Nanobody mutations against archaeal ribonuclease P protein component 2

The nanobody covers a patch of archaeal ribonuclease P protein component 2 where short strands and their connecting turn lie beside a helix, with loops on either side. All structures and effects described here are computed, not measured, and come from rating a predicted interface.

Target sequence: MSSLPTLRDKKRYIAFEITSEQTITRQEIGEETMNSICSLFGDTGASEINFGLMSYDGRYGIIRCARDRTTETRAALACMNKIHGSRVSIQVLGISGTIKGAIEKFIQQPLNKEP

Starting nanobody sequence: QVQLQESGGGLVQPGGSLRLSCAASGFSLDDLLMYWVRQAPEKGLEWVSTIVLIIDTIYYKDSVKGRFTVSRDNAKNTLYLQMNSLKPEDAAQYYCAKIAAAGEKGYRVGGGRIYRGQGTQVTVSS

This is the structural model for those sequences.
């Protein structure tokens, strides 16, 4: 019986921007992020991170991780410098407790700015 | 590859309604942030709406809030923009869009760049 509705099931959402030579697909970024996580932290670390790709448009994306694993997840992203032969650079834009917050604070703003 | 095709534009009188369609292919609408933008003659592209389907949330420019409604048909991978109470200032070429990825042709909207379809014309006249 699970009697722990307050069990720490909270998550964090990391907004990121990818700069790359070629378009990187959702499948590619998801697979390579998981590969980086597993390379750095093993299967146990990957399970604890609980990575998920929530949104990705080819330039901006949102990654879910466990609340207390944001540092590890950022490290995995920072180690990614090539995907399928294309040089990439991934910059963390910010972290939020909600997907809505991540989008509003870090992703939506480029279209709302006047030149 | 990724394609966006807008349709449903036309000529209406002030106060009239139109429903625009955006057929997407080459990706799932759930995987991306989508946008409606528009361009009036001799003006830049203007943001109208941001659609985040994964959290079932839609943001609207203040001047269209309450008059425009976004919806979707999952089976057809299609977004809709229902425009009611149309005003002359709403006349424009309307596009559905996503943020331009590396290597995609981009068009400036505010501080960002978008990939868009060919658009559909909305004309509002007496």
């Amino acid at each position: 019986m699970s009697s722990l509705p307050t069990l720490r099931d909270k998550k964090r959402y990391i907004a990121f921007e990818i700069t790359s030579e070629q378009t990187i697909t959702r499948q590619e970024i998801g697979e390579e992020t998981m590969n980086s996580i597993c390379s750095l932290f093993g299967d146990t670390g990957a399970s604890e991170i609980n990575f998920g790709l929530m949104s990705y448009d080819g330039r901006y994306g949102i990654i879910r991780c466990a609340r207390d694993r944001t540092t590890e997840t950022r490290a995995a992203l920072a180690c990614m410098n090539k995907i399928h032969g294309s040089r990439v650079s991934i910059q963390v834009l910010g972290i939020s407790g909600t997907i809505k917050g991540a989008i509003e604070k870090f992703i939506q703003q480029p279209l709302n700015k006047e030149p | 590859q990724v394609q966006l095709q807008e349709s449903g534009g036309g000529l209406v009188q002030p106060g009239g309604s139109l429903r625009l369609s955006c057929a997407a292919s080459g990706f799932s609408l759930d995987d991306l942030l989508m946008y409606w933008v528009r361009q009036a003659p001799e003006k830049g592209l203007e943001w109208v709406s941001t659609i985040v389907l994964i959290i079932d949330t839609i943001y609207y420019k203040d001047s269209v809030k309450g008059r425009f409604t976004v919806s979707r048909d999952n089976a057809k991978n299609t977004l809709y923009l229902q425009m009611n109470s149309l005003k002359p200032e709403d006349a424009a070429q309307y596009y559905c869009a996503k943020i331009a990825a590396a290597g995609e042709k981009g068009y400036r909207v505010g501080g960002g760049r978008i990939y868009r379809g060919q658009g559909t014309q909305v004309t509002v006249s007496s």

Residues are numbered sequentially along each chain, not by an antibody scheme. Every mutation is in the binder, and each mutant is made from and compared with the best design so far.

1. What does L32I do in CDR1, where the leucine rests against target D57? Predicted binding is reduced, so leucine stays. The mutant cannot be placed reliably on the target, leaving no contacts to explain the loss.

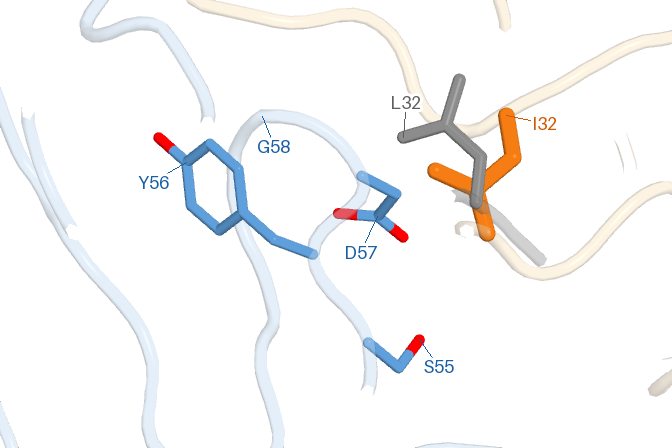
L32I is shown near target S55, Y56 and D57, with the old side chain gray, the new one orange and target residues blue. Dashes in these pictures mark polar contacts in a single prediction; the text counts only contacts that most of the models share.

2. In CDR3, the backbone of A102 hydrogen-bonds to target T23, while G110 grazes target P110 and E114. How does A102R with G110W fare? Predicted binding is greatly reduced, and neither is kept. No dependable pose emerges; either large side chain may crowd the loop.

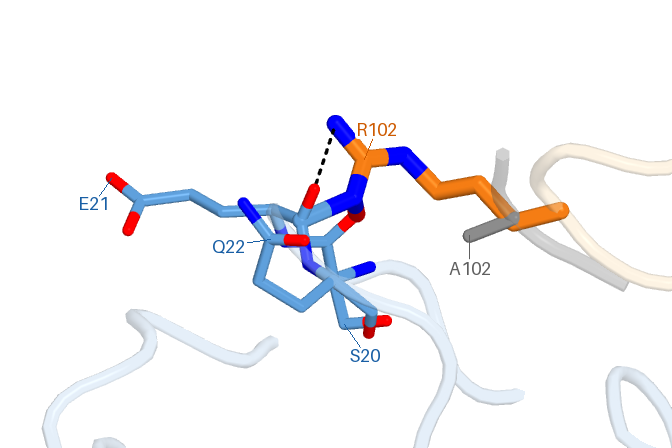
A102R is shown with target S20, E21 and Q22.

3. What follows from I99D and G111M in CDR3, where I99 lies against target R59 and Y60, and G111 skims target P110? The pair greatly reduces predicted binding and is dropped. Its contacts are uncertain, but aspartate may be a poor substitute for nonpolar packing, even beside an arginine.

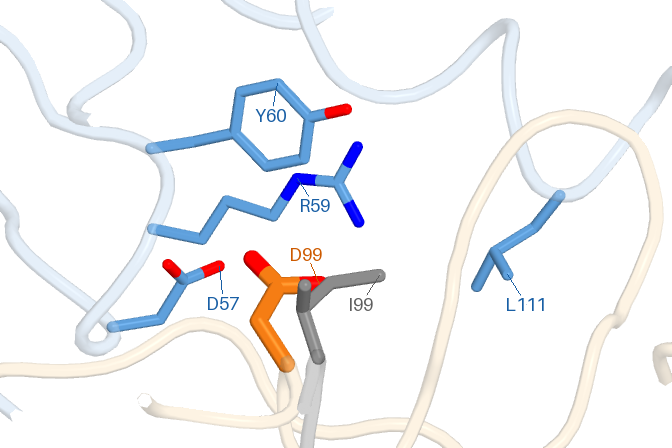
I99D, laid onto the earlier design's pose, is shown with target D57, R59, Y60 and L111.

4. Y59 in CDR2 hydrogen-bonds to target E104 and leans on E104 and Q108, whereas R108 in CDR3 has no lasting partner. What happens with Y59P and R108K? Predicted binding is sharply reduced, and the starting design stands. The binder's placement is unresolved. Proline removes the aromatic ring and may distort the strand, though its effect is not isolated.

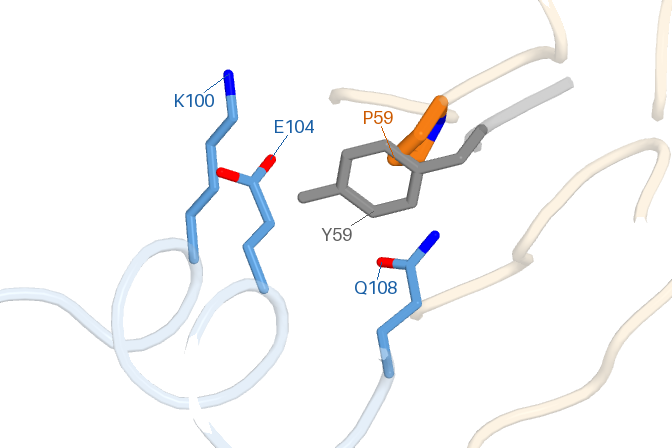
Y59P is shown with target K100, E104 and Q108.

5. What is the effect of Y35M in CDR1, where the tyrosine touches target L111? It reduces predicted binding, so tyrosine remains. There is no trustworthy pose to inspect, but flexible methionine may support the target's leucine less well than a flat ring.

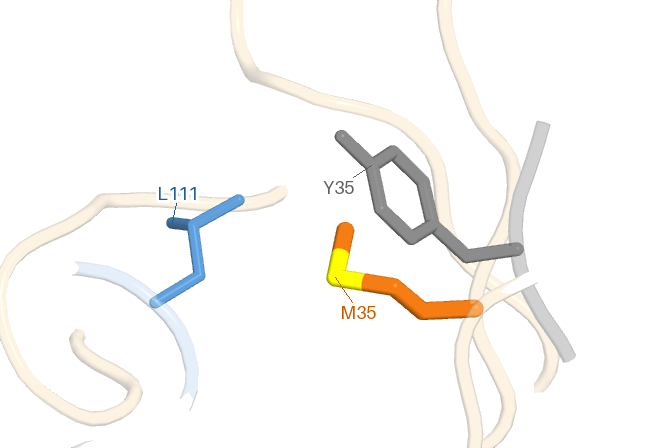
Y35M is shown beside target L111.

6. A101 in CDR3 sits against target G58. What does A101P do? Predicted binding is improved, and this becomes the best design so far. Proline keeps that contact, reaches target T23 and makes a backbone hydrogen bond to target R59. Its ring probably steadies the loop in a shape that fits the target's turn.

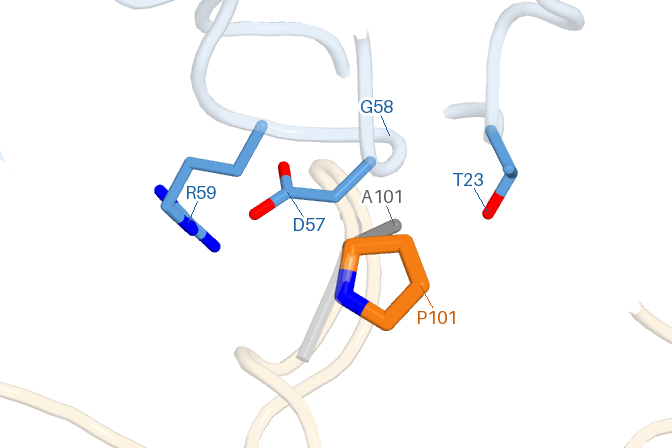
A101P is shown with target T23, D57, G58 and R59.

7. With P101 now against target T23 and G58, how does P101W fare? Predicted binding is greatly reduced, and proline stays. The mutant finds no reliable placement, perhaps because tryptophan is too bulky and also frees the backbone.

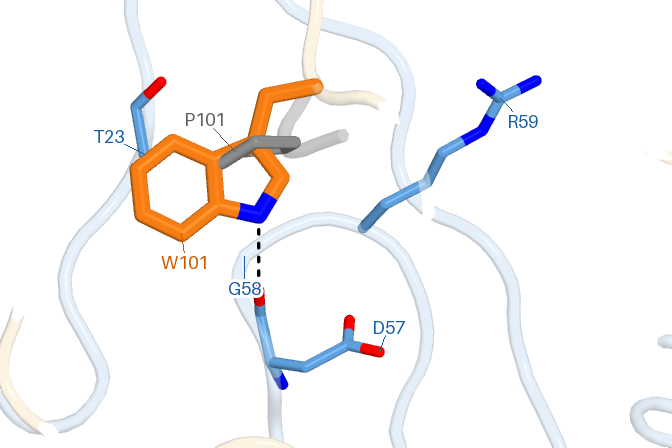
P101W is shown with target T23, D57, G58 and R59.

8. Binder A102 now touches target I18, T19 and S20, and its backbone bonds to target T23 and G58. What comes of A102W? It greatly reduces predicted binding and is discarded. Tryptophan contacts target T19, S20 and R59, but this position's hydrogen bonds vanish, as do those from binder A100 to target R59 and binder G103 to target S20. The large ring likely pries the loop away.

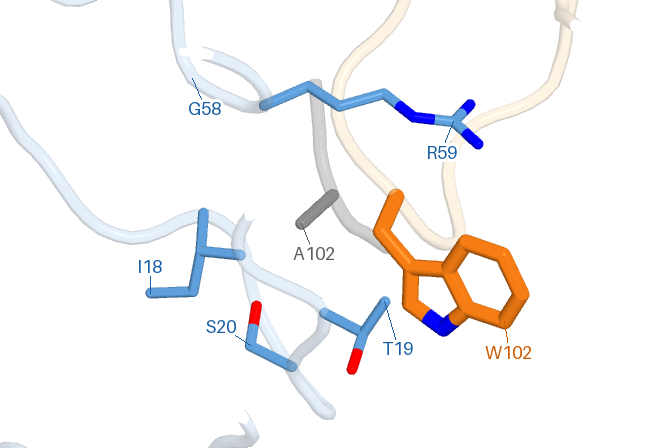
A102W is shown with target I18, T19, S20 and R59.

9. Binder Y35 and I99 both touch target L111, and I99 also meets target R59 and Y60. What do Y35F and I99K do together? Predicted binding is much reduced, so both are dropped. The pose is uncertain. Lysine may be repelled by target R59, although the missing tyrosine hydroxyl could also matter.

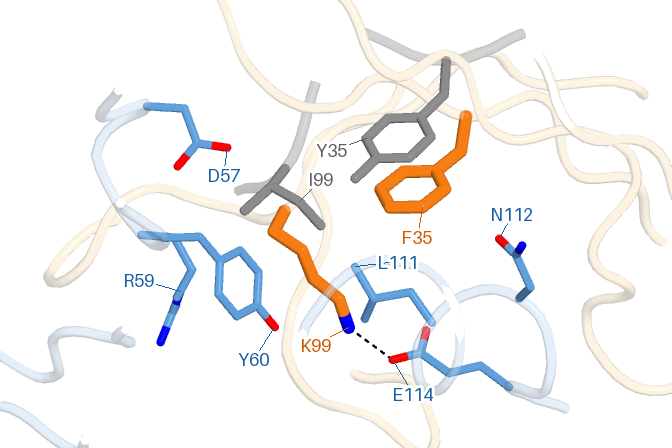
I99K and Y35F are shown with target D57, R59, Y60 and L111.

10. K98 in CDR3 hydrogen-bonds to the backbone of target D57, while binder A102 nestles by target I18 and bonds to T23 and G58. How does K98H with A102N fare? The pair is set aside, with predicted binding greatly reduced. No clear pose results; histidine may lack lysine's reach, or asparagine may crowd the loop.

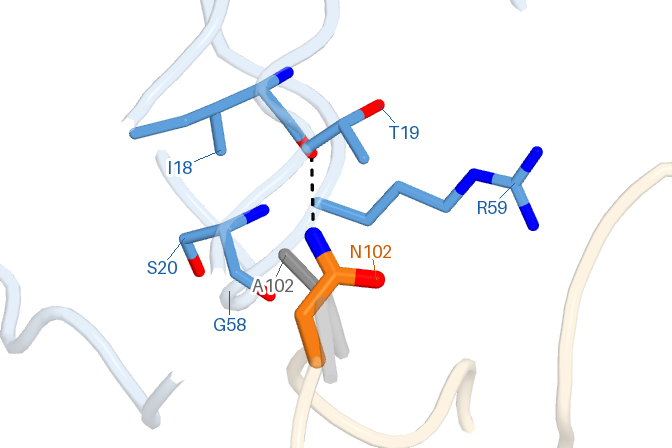
A102N is shown with target I18, T19, S20 and G58.

11. What happens when P101S replaces the ring that meets target T23 and G58? Predicted binding is reduced, and proline is retained. Serine touches target G58 and hydrogen-bonds to the backbone of target D57. However, binder A100 loses its bond to target R59, and binder A102 its backbone pairing with target T23, suggesting that proline organizes its neighbors.

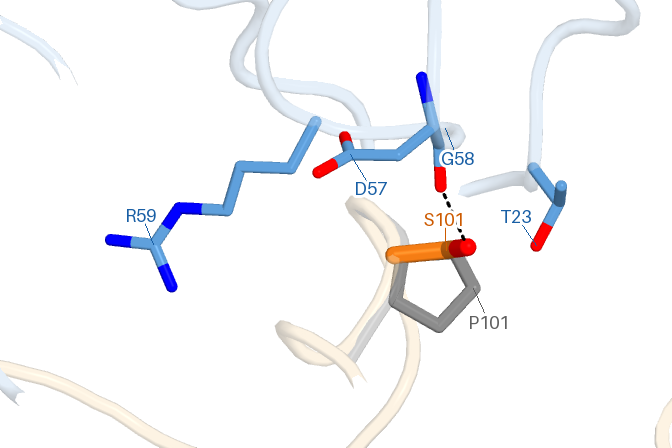
P101S is shown with target T23, D57, G58 and R59.

12. Binder P101 rests on target T23 and G58, and binder G103 pairs backbones with target S20. What results from P101E with G103A? Predicted binding is sharply reduced, and neither carries forward. The new contacts cannot be established. Losing proline's rigidity or glycine's special backbone angles could upset the loop.

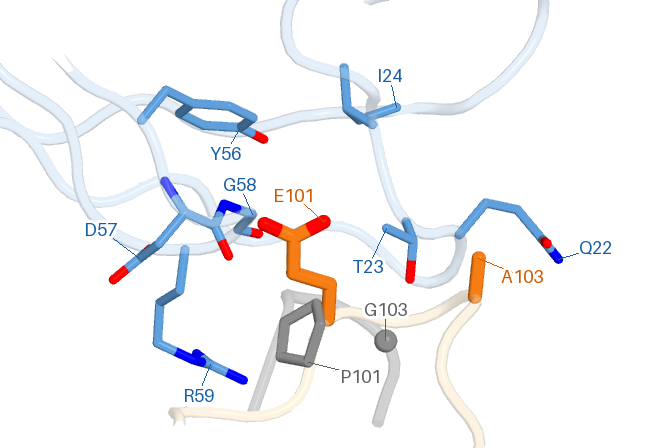
P101E and G103A, laid onto the earlier design's pose, are shown with target Q22, T23, G58 and R59.

13. How do Y59N and K98D fare, given that binder Y59 contacts target E104 and Q108, and binder K98 bonds to the backbone of target D57? They reduce predicted binding and are not kept. Asparagine hydrogen-bonds to target Q108, but aspartate finds no stable partner, and binder I54 loses touch with target I99. The new bond apparently cannot offset the losses.

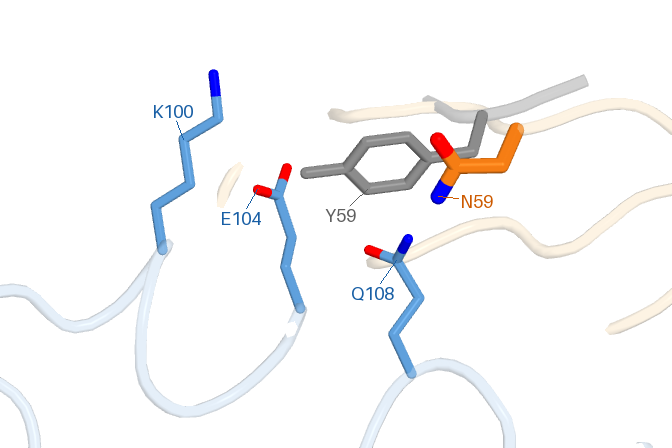
Y59N is shown with target K100, E104 and Q108.

14. V52 in CDR2 touches target I103, and the backbone of A100 in CDR3 bonds to target R59. What do V52I and A100R do? Predicted binding is reduced, so the A101P design stands. Both contacts survive, but binder W47 leaves target L111, and binder A102 and G103 lose backbone pairing with target T23 and S20, respectively. Extra bulk at either position may nudge the binder out of alignment.

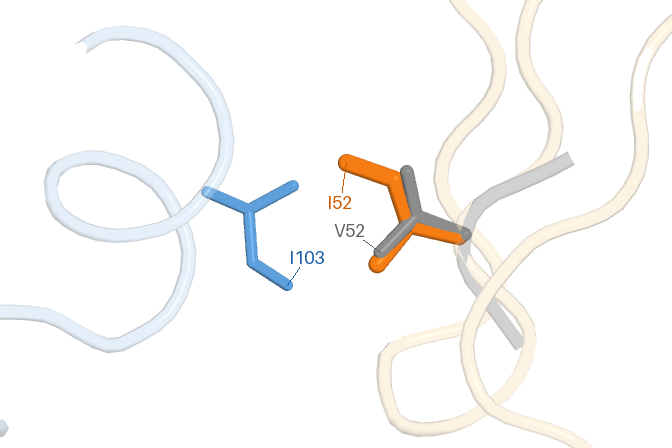
V52I is shown beside target I103.

15. I55 in CDR2 lies against target I99 and K100, while G112 in CDR3 only brushes target P110 and L111. What follows from I55T with G112R? Predicted binding is improved, and both carry forward. Arginine lies along target Y60, Q109 and L111, hydrogen-bonding to Y60 and the backbone of target I107. Threonine keeps only the K100 contact. Binder L33 gains contact with target Q108, while binder I114 leaves target L111. Arginine's long chain and polar tip plausibly drive the gain, but neither mutation is tested alone.

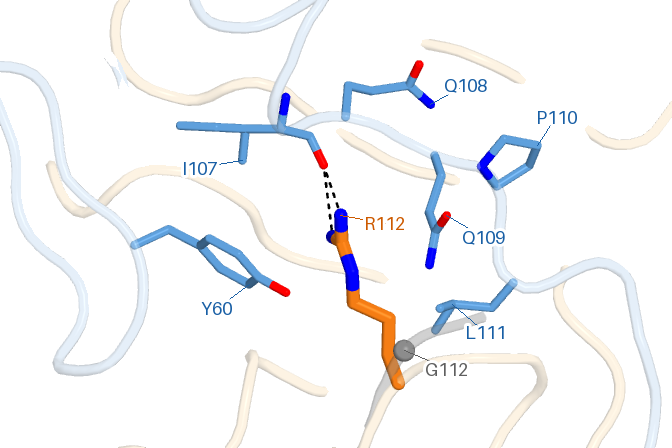
G112R is shown with target Y60, I107, Q109 and L111.

16. In CDR1, D31 now touches target D57, and L32 meets target S55, D57, Y60 and I103. What do D31A and L32I do together? They improve predicted binding, and both are kept. Isoleucine holds leucine's contacts and adds target I107, while alanine just grazes target Y56 and D57. Removing a negative charge beside D57 may help. Since L32I alone reduces predicted binding in the starting design, its value may depend on the surrounding mutations.

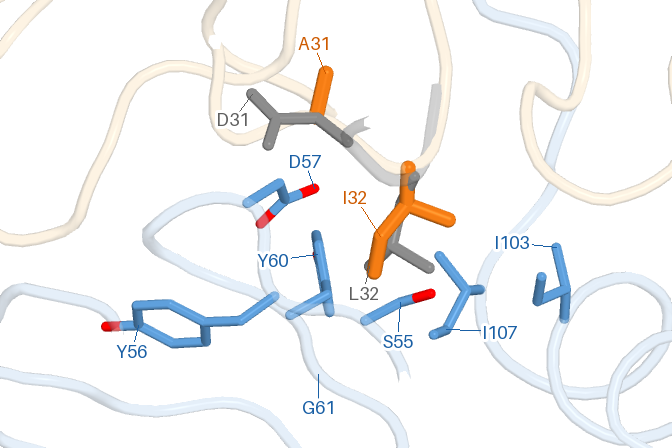
L32I and D31A are shown with target S55, D57, Y60, I103 and I107.

17. Binder G110 skims target L111, while binder R112 lies along target Y60, Q109 and L111 and bonds to the backbone of I107. How does G110P with R112S fare? Predicted binding is greatly reduced, and both are discarded. Proline makes no lasting contact, and serine hydrogen-bonds to target E114. The binder shifts: its L33 and Y59 leave target Q108, its K98 loses target D57, and its R113 nears the like-charged target R59. Losing arginine's reach, stiffening the loop, or both may be responsible.

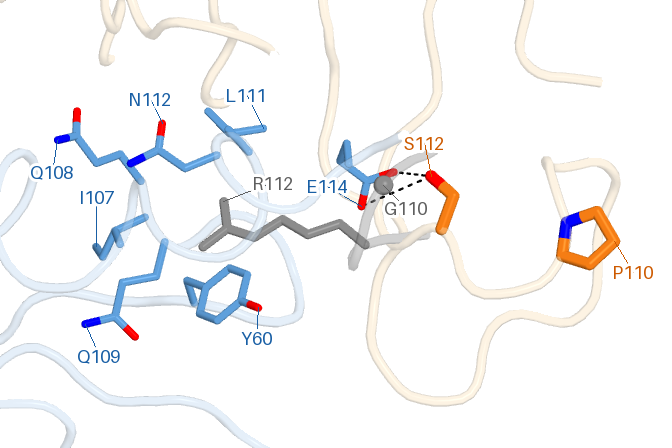
R112S and G110P are shown with target Y60, I107, L111 and E114.

The best design overall is mutant 16, carrying D31A, L32I, I55T, A101P and G112R. Its predicted binding is greatly improved over the start, and its interface is modelled with confidence.

Final sequence: QVQLQESGGGLVQPGGSLRLSCAASGFSLDAILMYWVRQAPEKGLEWVSTIVLITDTIYYKDSVKGRFTVSRDNAKNTLYLQMNSLKPEDAAQYYCAKIAPAGEKGYRVGGRRIYRGQGTQVTVSS

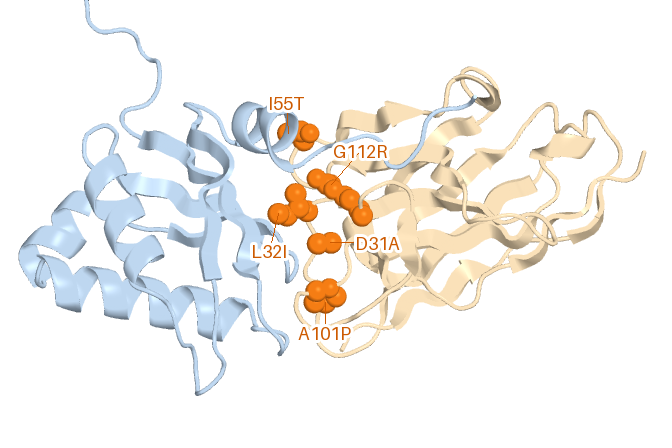
The final complex is shown with the target pale blue, the binder pale orange and side chains that differ from the start as orange spheres.

The predictions favor a compact CDR3 that brings its backbone against target S20, T23 and G58, with proline at binder position 101, alanine at 102 and glycine at 103. They also favor long, positive side chains at 98, reaching the backbone of target D57, and at 112, spanning target Y60 and L111. Nonpolar and aromatic residues supply much of the rest: binder I32, V52 and I54 meet target I103, binder I99 meets target R59 and Y60, binder Y59 meets target Q108, and binder Y35, W47 and V109 gather around target L111.

The predictions argue against bulk at binder positions 101 and 102, and against losing the ring at 35 or 101. Paired mutations also suggest, less firmly, avoiding charge at 99, proline at 59, and shorter side chains at 98 and 112.